Designing a minibinder against a Thiotrichaceae ATPase

A phenylalanine sits beside a glycine on one helix of our target, an ATPase from Thiotrichaceae, placing a large ring next to a residue with no side chain. Around this pair lie leucines and a largely hydrophobic set of strands. The binder has 81 residues and three helices.

Target: MTRKIGMKLIFMGSQALADGFTLLGFETFSNATTETVESELSKLIKSKERALVFIEDSLTRQPGPSFLRARTEVAEIIITEIPPLNAPNNYHSSVEKLVARVLGPSVLDS

Starting binder: NDDDDDDDEDEEMFREAAERVIKKFAKLIEKKGPKMSRKDRKAAKRTLKAMLFVFDNAKMLKKEAKAELIDKAKDVLKALN

Computed backbone of the complex, before any changes:
């Protein structure tokens, strides 16, 4: 008697990444703040739903109590922090290296 | 003979989520591929690159599962071009 429970797929972050997640049917919170993160994680903790939550890392620098609890104590919630892939000057080269390693360098030049 | 501990449940949950994400990309491309606007195609590529980063860095995934997910994501990215 095994029952599979659906998993919520949630993104919180900038509009640039949220647009793509929305196209995939994710529940998205564009232009999210740390208050958004606290509110939505609090809801997930109370509902006990299985969830994969993608959060841009700028929103986790000042973690609130719901974030800390969800990350450390709630097995139903997996939090994955995402660097800002559209940051023009900073860390996009590490993402490009990852993409090139997986797909080959020609993909980056197109 | 280490076989069962809590790591297997976390891996299964994450793998199930990752497979669902890849299926959503595949359906998006299948239904909208030629009709997808340039703006939407760029947004989908951005999200897929983020997902590739997540898969590559997922400590809970076994090596074989990670490779399968990355291969499927690679096919999706080629289809977006």
């Amino acid at each position: 008697m095994t029952r599979k429970i659906g998993m919520k797929l949630i993104f919180m972050g900038s509009q640039a990444l949220a647009d793509g997640f929305t196209l995939l049917g994710f529940e998205t919170f564009s232009n999210a703040t740390t208050e958004t993160v606290e509110s939505e994680l609090s809801k997930l903790i109370k509902s006990k739903e299985r969830a994969l939550v993608f959060i841009e890392d700028s929103l986790t620098r000042q973690p609130g109590p719901s974030f800390l609890r969800a990350r450390t104590e709630v097995a139903e919630i997996i939090i994955t922090e995402i660097p800002p892939l559209n940051a023009p000057n900073n860390y996009h080269s590490s993402v490009e290296k990852l993409v090139a390693r997986v797909l080959g360098p020609s993909v980056l030049d197109s | 003979n280490d076989d069962d501990d809590d790591d297997d449940e976390d891996e299964e949950m994450f793998r199930e989520a990752a497979e669902r994400v890849i299926k959503k990309f595949a359906k998006l491309i299948e239904k909208k591929g030629p009709k997808m606007s340039r703006k939407d195609r760029k947004a989908a590529k951005r999200t897929l690159k983020a997902m590739l980063f997540v898969f590559d860095n997922a400590k809970m995934l076994k090596k074989e599962a990670k490779a399968e997910l990355i291969d499927k994501a690679k096919d999706v990215l080629k289809a977006l071009n």

All structures and binding outcomes here come from computation, and none has been measured. Each variant is built on the best design so far, the current lead, and compared with it.

We begin with D56Y. Binder D56, in helix 2, rests against target L98 and forms a salt bridge with R101. The predicted binding outlook is negative. Tyrosine reaches target L98 and V102 but gives up the bridge, and its ring may be too bulky here.

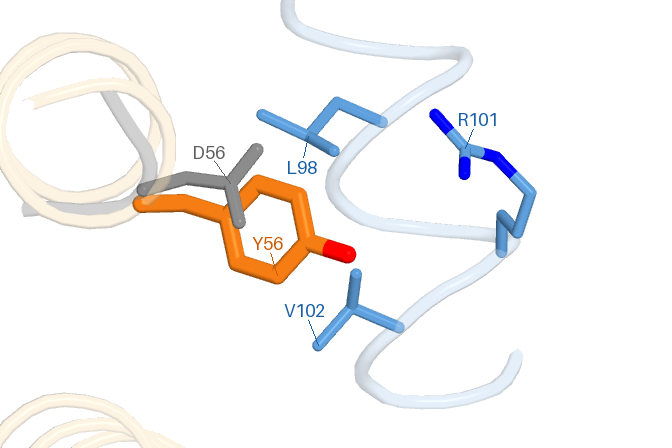
D56Y near target L98, R101 and V102, with the old side chain gray, the new one orange and target residues blue. Dashes in these pictures mark polar contacts in a single prediction; the text counts only contacts that most of the models share.

Next come V21I and T47A. Binder V21, in helix 1, touches target F26, while T47, in helix 2, lies on target G20 and F21 and hydrogen-bonds to the F21 backbone. This variant is a stronger predicted hit and becomes the current lead. Both positions keep their packing partners, though that hydrogen bond goes, as does the salt bridge from binder E16 to target R50. A better nonpolar fit may compensate, but we cannot credit either change alone.

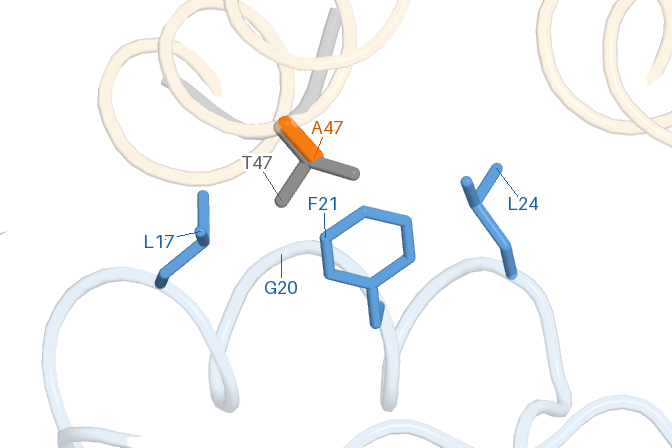
T47A beside target L17, G20, F21 and L24.

Consider L52V with F53K. Binder L52 grazes target L98, and F53 sits against P83. The pair is expected to make the binder neither tighter nor looser. The pose shifts and valine has no lasting contact, while lysine meets target P83 and L85 and hydrogen-bonds to the A87 backbone. Gains and losses may cancel.

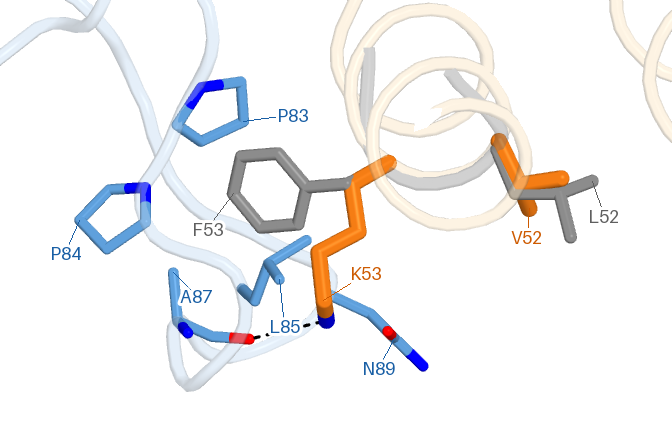
F53K and L52V near target P83, L85 and A87, with the old binder laid onto the new pose.

F25R and K74W alter binder F25, which leans on target L24 from helix 1, and K74, which brushes V102 from helix 3. With both in place, the binder is predicted to bind far more loosely. No reliable pose emerges. A charge beside leucine could be responsible, as could the bulky tryptophan.

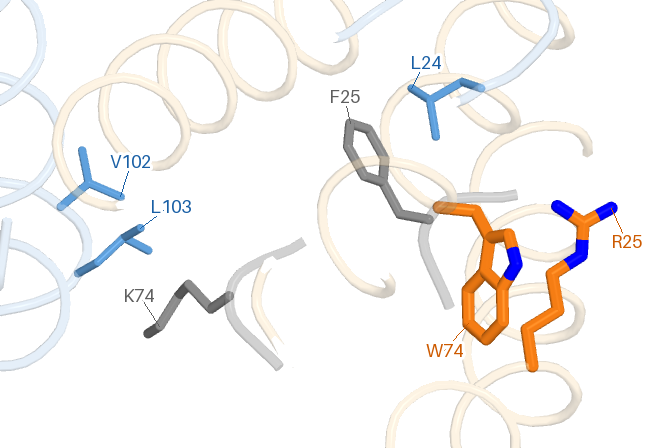
F25R and K74W laid onto the earlier design's pose, near target L24, V102 and L103.

Binder A44, in helix 2, only just reaches target G20 and L23. After A44N, the predicted affinity is much lower. The model cannot place the binder with confidence, perhaps because the amide would lose water without finding hydrogen-bond partners.

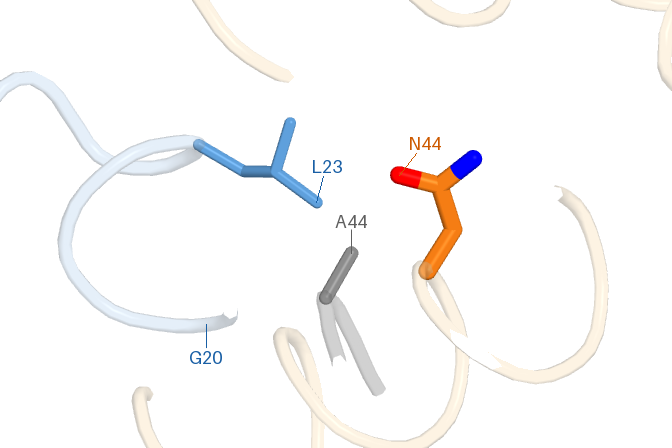
A44N beside target G20 and L23.

M51L replaces a binder methionine lying against target F21 and F54. The computed outlook is neutral. Leucine retains only F54, which binder V54 now also touches, so the hydrophobic packing seems simply to be redistributed.

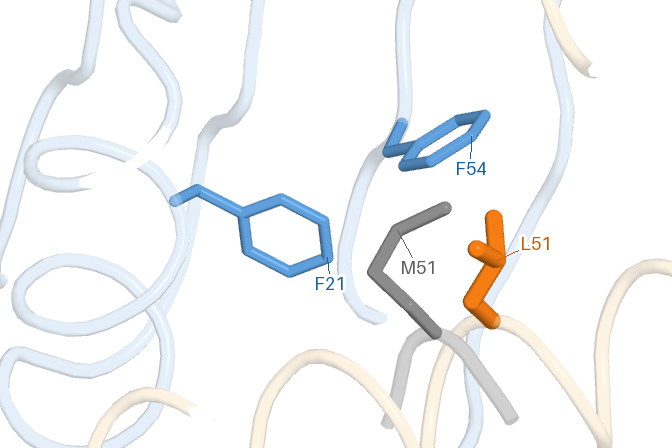
M51L beside target F21 and F54.

Now take F25Y with L77M. Binder F25 contacts target L24, whereas L77, in helix 3, has no regular partner on the target. The variant is a far weaker predicted hit, with no dependable pose. The added hydroxyl may suit the leucine surface poorly, or methionine may disturb the binder's own packing.

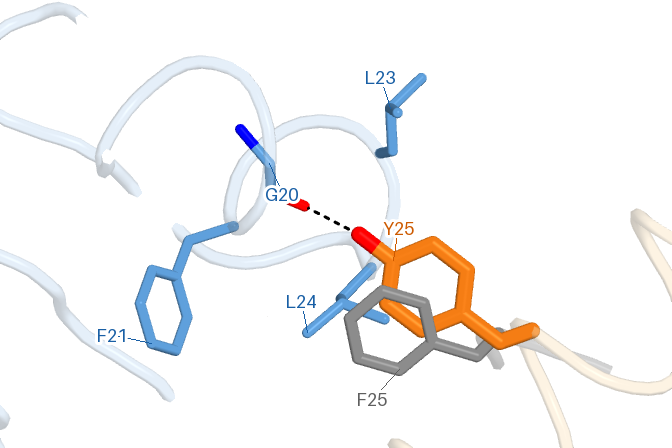
F25Y near target G20, F21, L23 and L24.

A44H changes the binder alanine that skims target G20 and L23. It is predicted to make a much looser binder. Again no trustworthy pose appears. Histidine, like asparagine, carries polar atoms, which this nonpolar patch probably cannot satisfy.

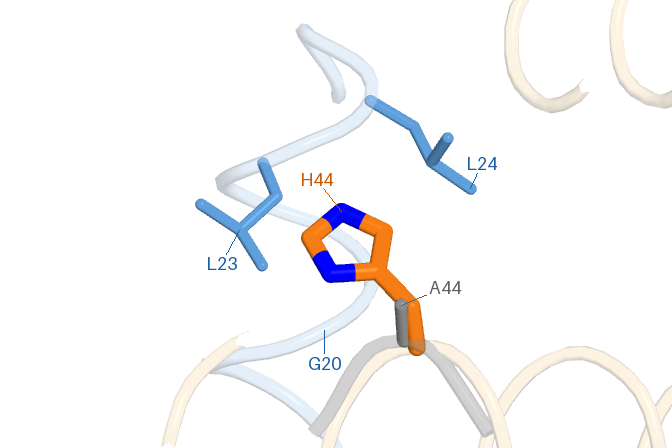
A44H laid onto the earlier design's pose, near target G20, L23 and L24.

A47T and D56A act on binder A47, over target G20 and F21, and D56, which in the current lead touches only L98. With these changes, the binder is expected to bind about as before. Threonine regains its hydrogen bond to the target F21 backbone, and alanine keeps L98. Either small residue seems acceptable at 47.

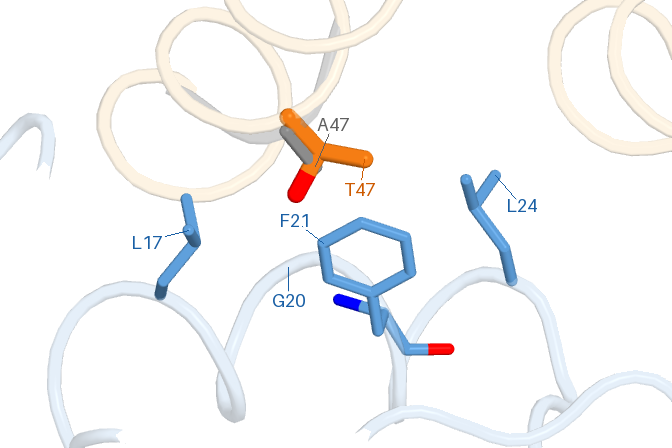
A47T beside target L17, G20, F21 and L24.

Binder F25 rests on target L24, and A43, in helix 2, on target D19. After F25L and A43P, the modelled affinity is far lower. Both contacts survive, although binder D40 loses target L23. Proline lacks the backbone NH that a helix needs and is a plausible cause, but its effect is not isolated.

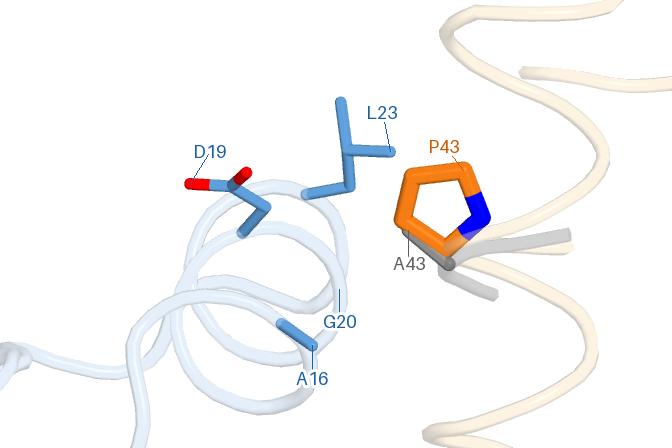
A43P near target A16, D19, G20 and L23.

We turn to M13F with A43E. Binder M13, in helix 1, lies among target M7, R50 and I78, and A43 faces D19. The predicted outlook is strongly negative. Phenylalanine adds target A51 to its contacts, but glutamate brings a negative charge close to D19. Repulsion is a likely reason, though the rigid ring may also fit poorly.

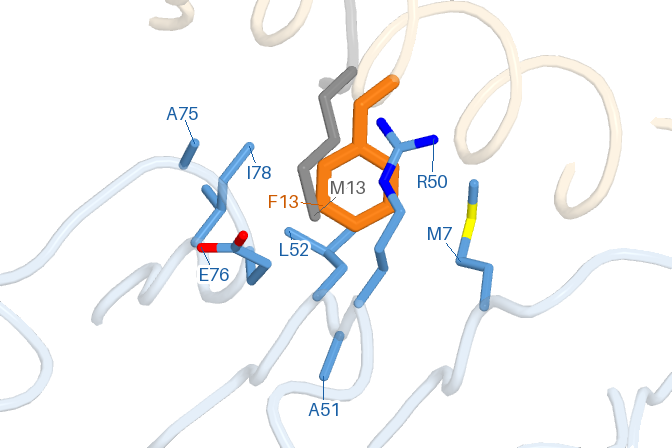
M13F among target M7, R50, A51, L52 and I78.

F14I, R46S and D56L come together. Binder F14 covers target L52 and I78, R46 lightly touches A16 and L17, and D56 meets L98. The variant is a comparable predicted hit. Isoleucine keeps only I78, serine makes glancing contacts, and leucine stays on L98. Binder M51 loses its aromatic partners, which the returning salt bridge from binder E16 to target R50 may offset.

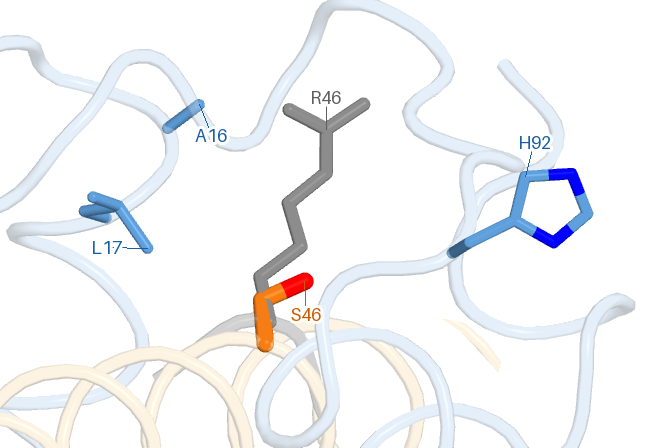
R46S near target A16, L17 and H92.

Next are A17G, A44L and K49R. Binder A17 sits on target M7, A44 grazes G20 and L23, and K49 just reaches V107. The set is predicted to make a tighter binder and becomes the current lead. Glycine makes little contact, leucine spreads over target G20, L23 and L24, and arginine meets L108. Binder E16 also bridges to target R50. No change is isolated, but accepting leucine suggests that the earlier trouble at 44 was polarity or shape more than size.

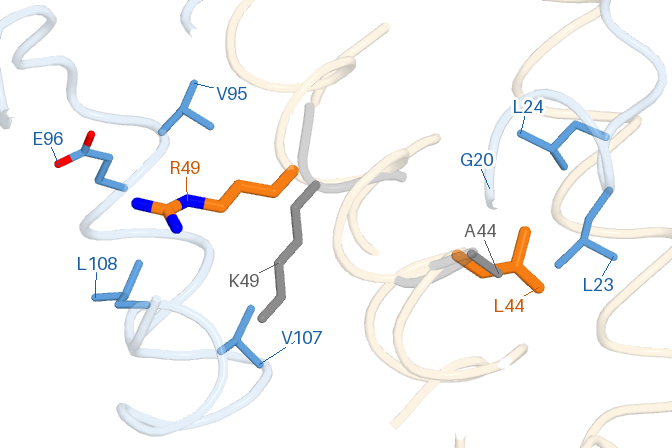
K49R and A44L with target G20, L23, L24, V107 and L108.

E16F and N81Q alter binder E16, which touches target M7 and pairs with R50, and the terminal N81, against L103. With both adopted, the binder is predicted to bind much as before. The M7 and L103 contacts remain while the salt bridge disappears, so that bridge appears dispensable.

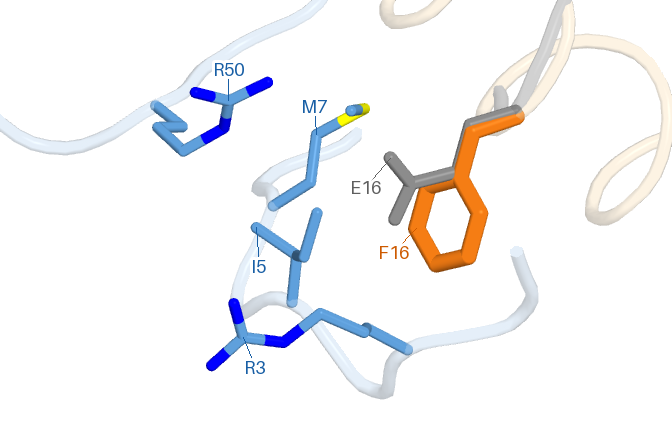
E16F near target R3, I5, M7 and R50.

In helix 2, binder L44 covers target G20, L23 and L24, R46 meets L85, and F53 touches P83 and Y91. After L44A, R46K and F53Y, the computed affinity is about the same. Alanine and lysine make only light contacts, tyrosine lies on target L85 and Y91, and binder R49 gains hydrogen bonds to the L85 and V107 backbones. These may repay the lost packing.

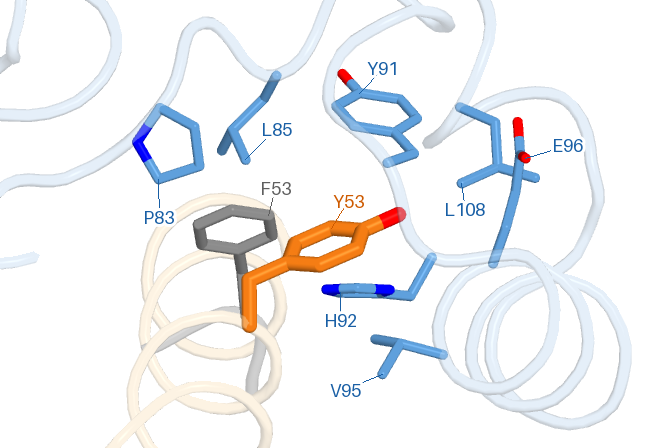
F53Y near target P83, L85 and Y91.

F25A removes the binder ring that leans on target L24. The predicted outlook is positive, and this becomes the current lead. Alanine hardly reaches L24, but binder I21 now packs there, while binder A50 gains target F21 and D10 gains I78. A few other contacts lapse. Removing bulk may let the helices settle, consistent with the poor predictions for variants carrying arginine, tyrosine or leucine here, although each had a second change.

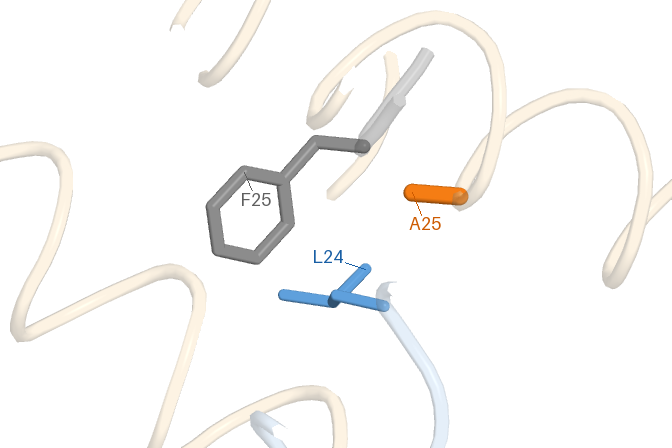
F25A beside target L24.

Consider D10N, A50S and V54A. Binder D10 touches target I78, A50 meets F21 and I82, and V54 contacts F54, T80 and I82. The variant is a comparable predicted hit. Asparagine keeps I78, serine only F21, and alanine only F54. Binder R49 gains a salt bridge with target E96 and binder F53 reaches I82, possibly balancing the losses.

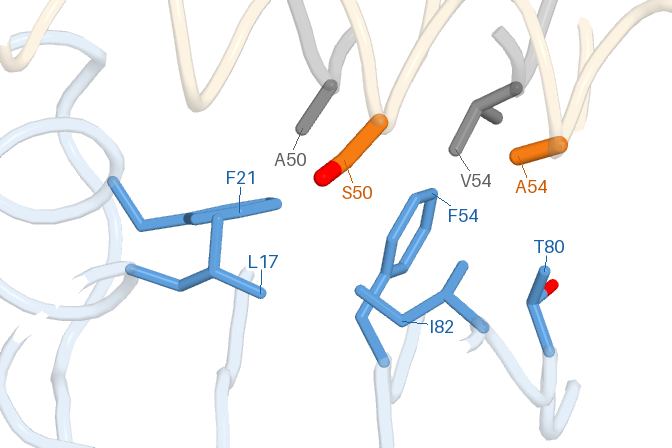
V54A and A50S near target L17, F21, F54, T80 and I82.

The best design overall carries A17G, V21I, F25A, A44L, T47A and K49R. It has a confidently modelled interface and is predicted to bind far better than the start.

Final binder: NDDDDDDDEDEEMFREGAERIIKKAAKLIEKKGPKMSRKDRKALKRALRAMLFVFDNAKMLKKEAKAELIDKAKDVLKALN

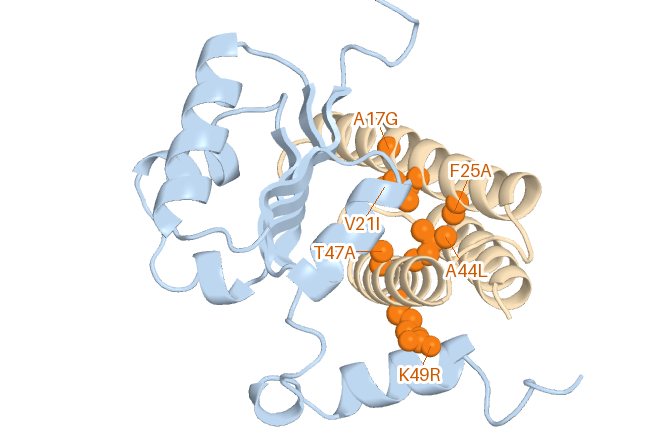
The final complex, with the target pale blue, the binder pale orange and side chains that differ from the start as orange spheres.

For this target, the predictions favor a largely nonpolar interface across two binder helices. In helix 1, hydrophobic M13 and F14 cover the target's strands around M7, L52 and I78, while I21 meets target L24 and F26. In helix 2, small residues at 47 and 50 lie against target F21, aliphatic residues at 51 and 54 meet target F54, and an aromatic at 53 sits by the target's P83 loop, although that position tolerates variation.

The clearest single gain comes from alanine in place of phenylalanine at binder position 25. The predictions also favor leucine or alanine at 44, and keeping alanine at 43, opposite target D19. They disfavor asparagine or histidine at 44 and tyrosine at 56 and, less certainly, large side chains at 25 and proline or glutamate at 43. Close nonpolar fit around the target's G20 to L24 stretch appears to matter more than any one salt bridge.